A nanobody against a thioredoxin-like protein

Our target is a thioredoxin-like fold domain-containing protein from Eubacteriales, possibly one domain of a longer chain. The site combines a helical surface with several neighboring loops.

Here is the target: MAFIKINSILKKRGQNEVRIIPAAVNGARIKVLVGSCAHCAKLRDNVVAAMKQANIPETELETISDLVKITRMGIITTPALIVDGKLLCCGKVLSVEELLPLLKQNSEPKAE

And here is the starting nanobody: QVQLQESGGGLVQAGSSLRLACAATGSTSIMDLMGWYRQAPGKQRGMVAIISSGGSTYYADSVKGRFTISRDNAKNTVYLQMNSLKPEDTATYYCHALKHREGPGGYGYAPYWGQGTQVTVSS

Predicted starting complex, target first:
């Protein structure tokens, strides 16, 4: 559901790729945007668990809970995951298994 | 069921002030975020100022120092004090609100929009 909404925005711009969030390029590589709901805590916990399994240091994670900051990013669907400035999901809770390739693929320039 | 009702628009001379108000009705809880967007003819709707329930704010560069957003959480109402108005501030001003979605299928925030109130600033 959330990906359909994002794709509509990108198609209006003549783009078919995942949205780049310029304000999220700096700082921690992995950003989890959390609202006031239990779903947000679950996504964050799954991200932490996936990071531990992939040996990614906790210093690479930032949790963003300020709704003003989230809204300035153009995001109203939480929870959301941004990795390397790319909005990879919103409005869903990904499992550890679904997260692993997303966190690893964007952490290094080339996987094997 | 949430409805946003704006008030306070009008026609004023450049340099004047106006105060907009917007009340959210139809909800038993406060809006997680409220704010103001504006749209002039031929332009896209743009953010003017937003404020969270906790009081965090953001202003568009074009209005910083002239406009002040505030809210009264008990009344579920947001205000925009507009000082030193310029002709380029002429637009329809829309109240905006976000309320988190609840329940098993609820994610993120539901957006709400007011009907708009006209602000016209003559030179």
């Amino acid at each position: 559901m959330a990906f359909i909404k994002i794709n509509s925005i990108l198609k209006k711009r003549g783009q078919n790729e995942v949205r780049i969030i310029p304000a999220a390029v700096n700082g921690a590589r992995i950003k989890v945007l959390v609202g006031s709901c239990a779903h947000c805590a679950k996504l964050r916990d799954n991200v932490v668990a996936a990071m531990k399994q992939a040996n990614i240091p906790e210093t690479e994670l930032e949790t963003i809970s300020d709704l003003v900051k989230i809204t300035r990013m153009g995001i109203i669907t939480t929870p959301a995951l941004i990795v390397d400035g790319k909005l990879l999901c919103c409005g869903k809770v990904l499992s550890v298994e679904e997260l692993l390739p997303l966190l690893k693929q964007n952490s290094e320039p080339k996987a094997e | 069921q949430v409805q946003l009702q704006e008030s306070g628009g009008g026609l004023v001379q450049a340099g004047s002030s106006l105060r907009l108000a917007c009340a959210a009705t139809g909800s038993t809880s406060i809006m997680d975020l409220m704010g103001w967007y504006r749209q002039a003819p031929g332009k896209q709707r743009g953010m003017v100022a937003i404020i969270s329930s906790g009081g965090s704010t953001y202003y568009a560069d074009s209005v910083k120092g002239r406009f002040t957003i505030s809210r009264d959480n008990a009344k579920n109402t947001v205000y925009l004090q507009m000082n030193s108005l310029k002709p380029e501030d002429t637009a329809t001003y829309y109240c905006h609100a976000l309320k988190h979605r609840e329940g098993p299928g609820g994610y993120g925030y539901a957006p709400y929009w007011g009907q708009g109130t006209q602000v016209t600033v003559s030179s």

Numbering runs sequentially along each chain, without an antibody scheme. Nothing here is measured in a lab: the structures are computed, and every outcome is a model's judgment of the interface.

Each variant puts replacements into the best binder so far, which we call the reference. At the start, binder L33, I50, S56 and Y58, from CDR1 and CDR2, rest on the target helix carrying L67, V68, T71 and R72. CDR3 runs along the target loop around I76 and T78.

We begin with L33P/S52N, and predicted affinity falls far below the reference. L33 lies against target L67, V68 and T71, while S52 only grazes V68. The variant cannot be placed reliably. Proline could distort CDR1, but we cannot separate the two replacements.

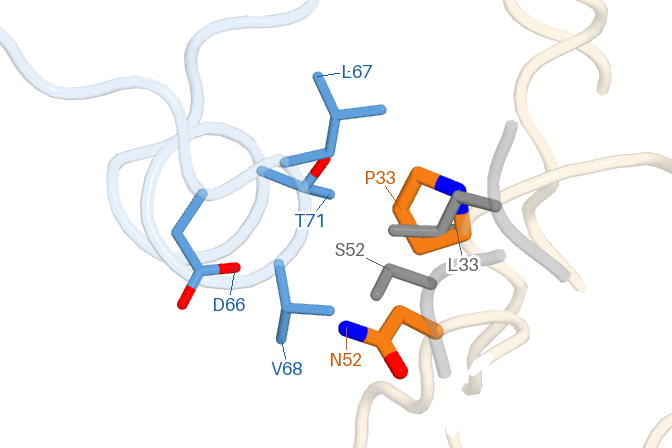
L33P/S52N near target D66, L67, V68 and T71, with old side chains gray, new ones orange and target residues blue. Throughout, dashed lines are the polar contacts of just the one model drawn; the description keeps to bonds found in a majority of the models.

For G105H, in CDR3, predicted binding is about steady. The glycine has no lasting contact, and histidine just brushes target H39. Binder H100 and Y109 pick up contacts with target S36, to no clear benefit, so we keep the reference.

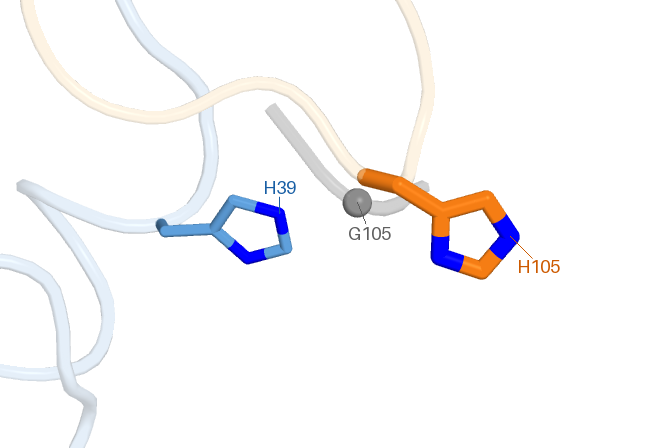
G105H beside target H39.

Consider L33W. Predicted affinity is sharply lowered, and no dependable pose emerges. Tryptophan is hydrophobic too, but its rings are probably too bulky for the space leucine fills against target L67, V68 and T71.

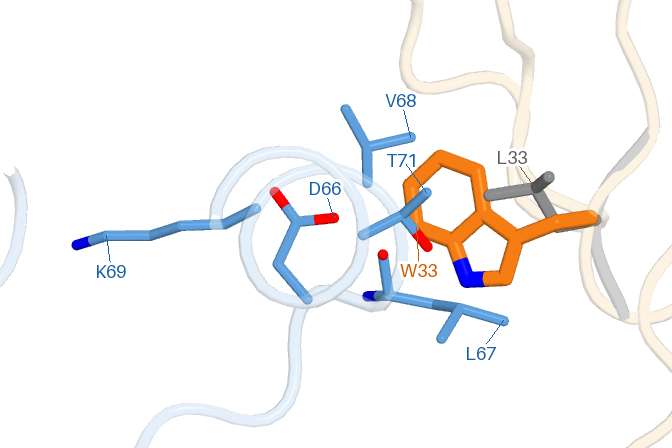
L33W laid onto the earlier pose, near target L67, V68 and T71.

After G103I/Y107Q, both in CDR3, the binder is predicted to bind much tighter. Y107 lay against target H39, P79, G91 and K92. Glutamine instead hydrogen-bonds to target S36, rests on C37 and pairs backbone to backbone with T78. I103 lightly touches target T77, where glycine made no steady contact.

The pose shifts as well. Binder Y58 gains a hydrogen bond to target R72, L33 and I50 leave target T71, and L98 leaves I76. A slim polar side chain plausibly suits these loops better than a ring, though the credit belongs to the pair. This is our new reference.

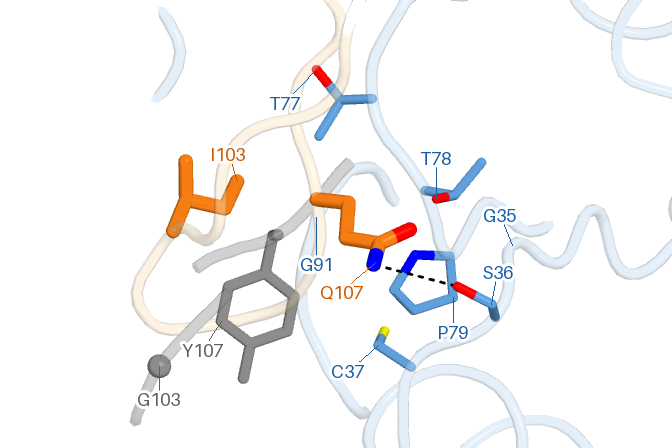
G103I/Y107Q among target S36, C37, T77 and T78.

With L33Y, predicted affinity drops far below that reference. Leucine's packing on target L67 and V68 gives way to an uncertain pose. As with tryptophan, the ring seems too large.

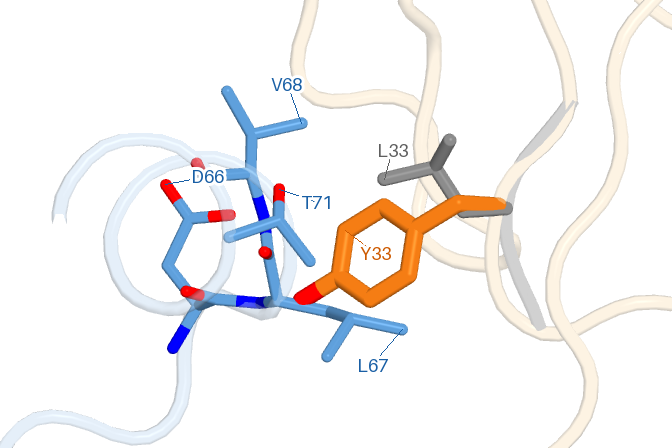
L33Y laid onto the earlier pose, near target D66, L67, V68 and T71.

For E102Q/I103P, predicted binding is much lower. These CDR3 positions lose their light contacts with target C37 and T77. Binder Q107 trades its hydrogen bonds to target S36 and T78 for one to H39, and Y58 loses its bond to target R72. Proline may reshape the loop, but neither replacement is tested alone.

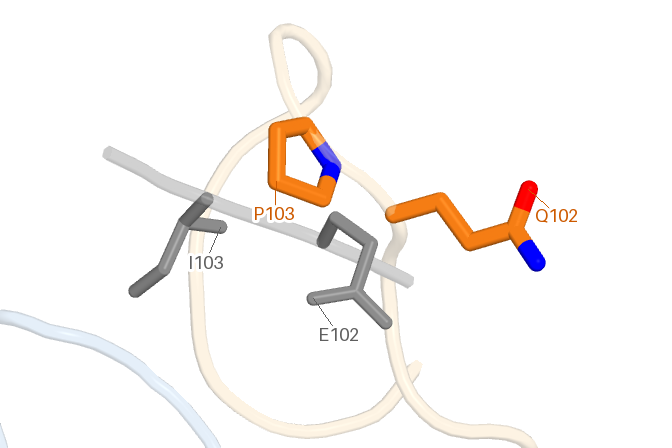
E102Q/I103P, with the old binder laid onto the new pose and no target residue close enough to draw.

Consider D32V, in CDR1. Predicted affinity is greatly lowered. Aspartate only skims target L67, whereas valine packs against it, and binder L33 regains target T71. Yet binder Q107 loses its hydrogen bond to target S36. Added hydrophobic contact need not help if the fit changes elsewhere.

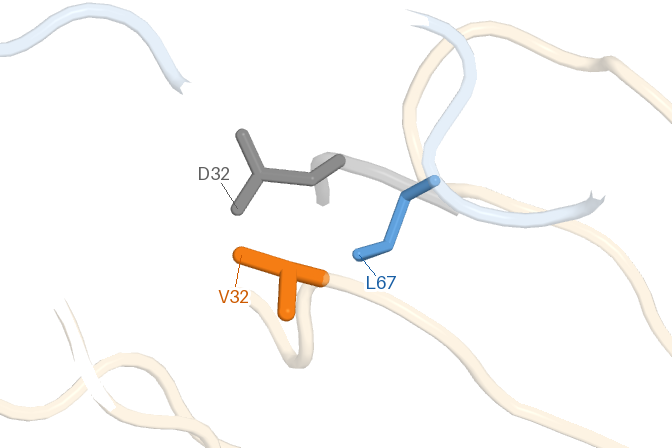
D32V beside target L67.

After S56K/G105D, the binder is expected to bind far more loosely. In the reference, S56 hydrogen-bonds to target D66, and G105 makes a backbone bond with target K92. Both bonds go, as does the one from binder Y58 to target R72. K56 only brushes target D66 and V68, and D105 packs on K92. The opposite charges look attractive, but neither forms a salt bridge.

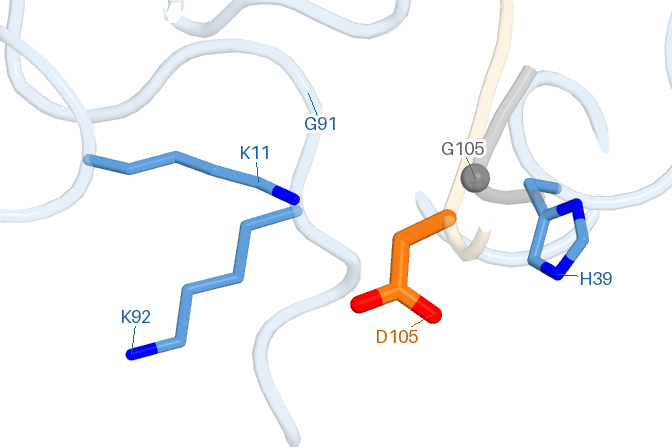
G105D, from S56K/G105D, near target K11, H39, G91 and K92.

With D32T/S52R, predicted affinity falls steeply and the pose becomes unreliable. D32 and S52 sit lightly against the target, the first at L67 and the second at D66 and V68. Arginine may crowd that space, though the loss of aspartate could also be responsible.

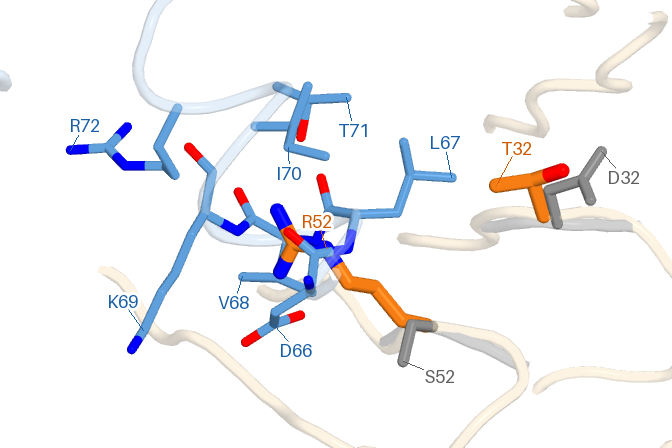
D32T/S52R laid onto the earlier pose, along target residues D66 to R72.

For G106E, predicted binding is far lower. This CDR3 glycine lies close to target C37, H39, T78, P79 and G91, while glutamate finds no steady partner. The pose moves, breaking the hydrogen bonds from binder S56, Y58 and Q107 to target D66, R72 and S36, respectively. There may be little room for a side chain here.

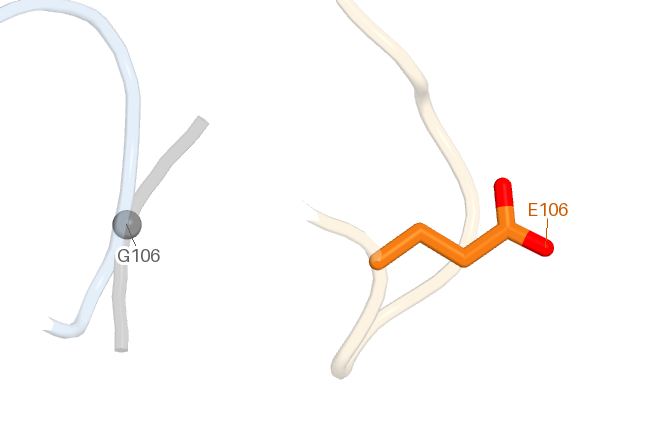
G106E, with the old binder laid onto the new pose and no target residue close enough to draw.

Consider S52T/G106P. Predicted affinity is again much lowered. Proline keeps glycine's light contacts, and threonine still grazes target V68 but no longer D66. Binder L33 moves from target V68 to T71, and the hydrogen bonds to target D66 and R72 disappear. A stiffer CDR3 might alter the seating, though threonine may contribute.

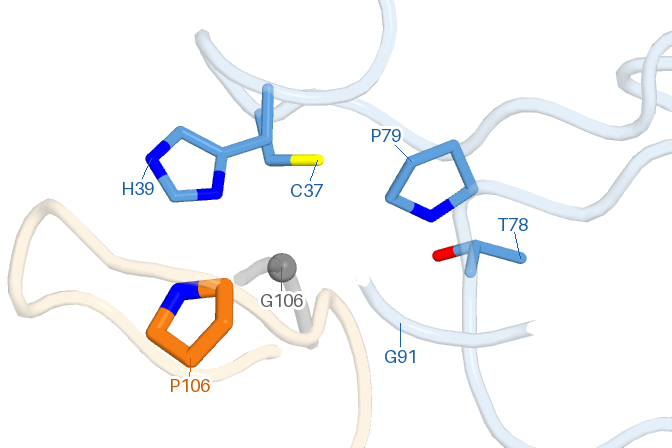
G106P, from S52T/G106P, near target C37, H39, T78, P79 and G91.

After L33I/G106A, the binder is predicted to hold much more loosely. Isoleucine keeps leucine's contacts with target L67 and V68. Alanine packs on target G91 but gives up glycine's other neighbors, and binder S56 loses its bond to target D66. Even a methyl group may be too much at 106, although isoleucine's different branching could also matter.

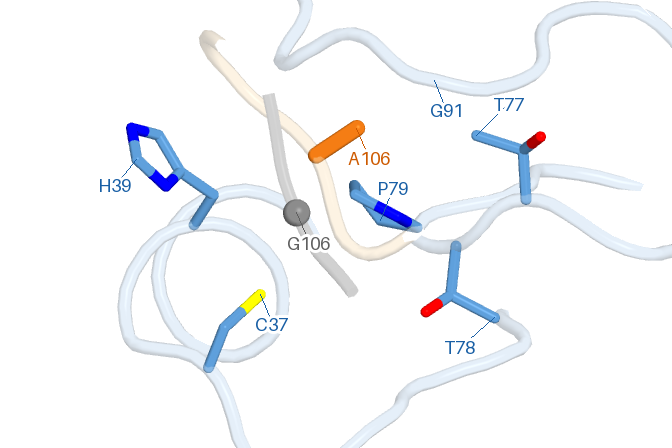
G106A, from L33I/G106A, near target C37, H39, T78, P79 and G91.

With D32K, predicted affinity decreases greatly. Lysine skims target L67 just as aspartate does, so the local contact explains little. As with valine, binder L33 returns to target T71 and Q107 loses its bond to target S36. Perhaps aspartate supports the binder's loop arrangement indirectly.

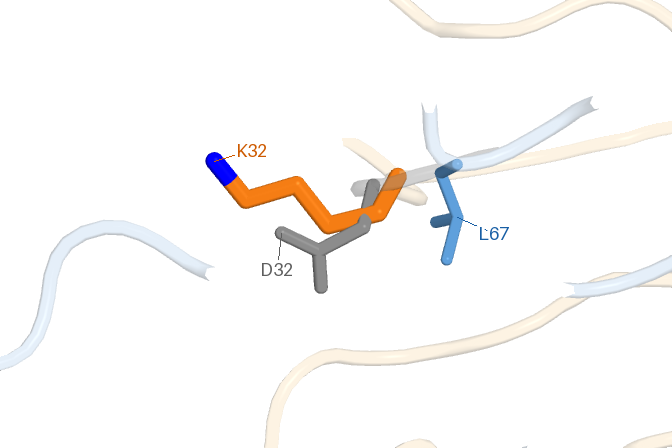
D32K beside target L67.

For Y58R, in CDR2, predicted binding is roughly unchanged. Tyrosine packs on target R72 and hydrogen-bonds to it. Arginine loses that bond and brings a like charge close, but packs on both target V68 and R72, which may compensate. The reference keeps tyrosine.

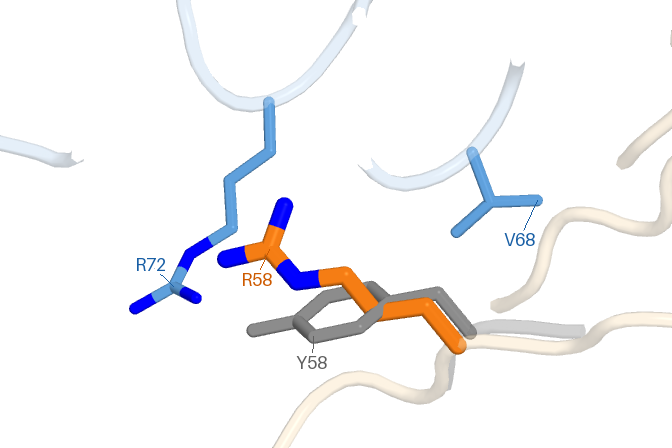
Y58R beside target V68 and R72.

Consider P104G. Predicted affinity is lowered by a wide margin. The proline's backbone hydrogen-bonds to target H39, whereas glycine makes no lasting contact. Binder G105 bonds to the backbone of target H39 instead, apparently without making up the loss. Proline's rigidity probably helps hold this part of CDR3 in shape.

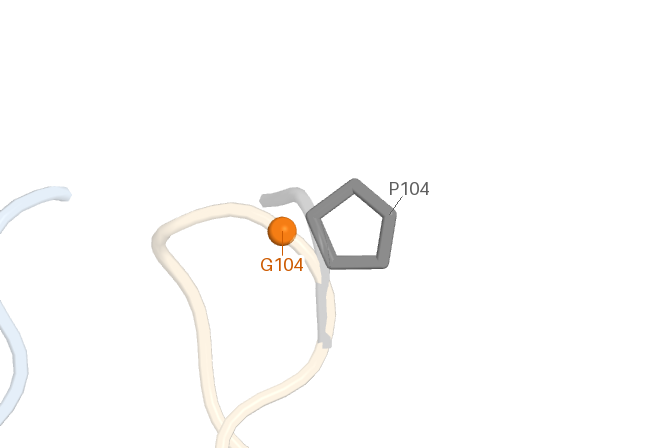
P104G, with no target residue close enough to draw.

After G108T, the binder is predicted to bind tighter. Glycine only brushes target I76 and T77. Threonine hydrogen-bonds to both the backbone of target I76 and to T77, so a small hydroxyl-bearing side chain appears well matched to this loop. We carry it forward.

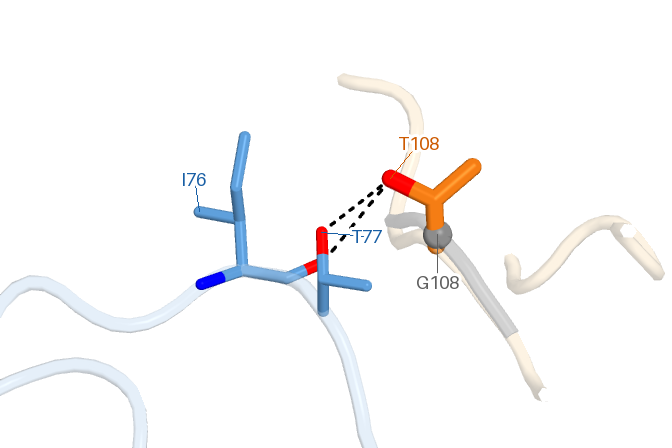
G108T beside target I76 and T77.

That leaves G103I/Y107Q/G108T as the best design, with a confidently modelled interface and predicted binding far stronger than at the start.

Here is its sequence: QVQLQESGGGLVQAGSSLRLACAATGSTSIMDLMGWYRQAPGKQRGMVAIISSGGSTYYADSVKGRFTISRDNAKNTVYLQMNSLKPEDTATYYCHALKHREIPGGQTYAPYWGQGTQVTVSS

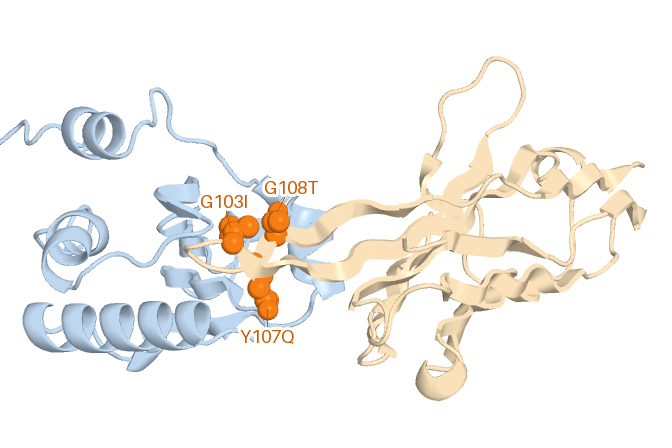
The whole final complex, with the target pale blue, the binder pale orange and the side chains changed from the start as orange spheres.

So what does this target want? On its helix, the predictions favor moderately sized aliphatic side chains: binder L33 on target L67 and V68, and I50 on V68. Beside them, binder S56 supplies a short polar partner for target D66. Position 58 packs on target R72 and accepts either tyrosine or arginine.

Along the target's loops, they favor well-placed hydrogen bonds. Binder Q107, introduced together with I103, engages target S36 and T78, and T108 engages I76 and T77. Binder Y109 pairs with the backbone of target I76 while packing on L67 and I76, and the P104 backbone reaches target H39.

The predictions also favor keeping binder D32, P104 and G106, and avoiding aromatic rings at 33. Larger residues at 52 and lysine at 56 are suspect, though tested only in pairs. Extra packing on target T71 is no goal in itself, since it repeatedly accompanies lost hydrogen bonds and weaker predicted binding.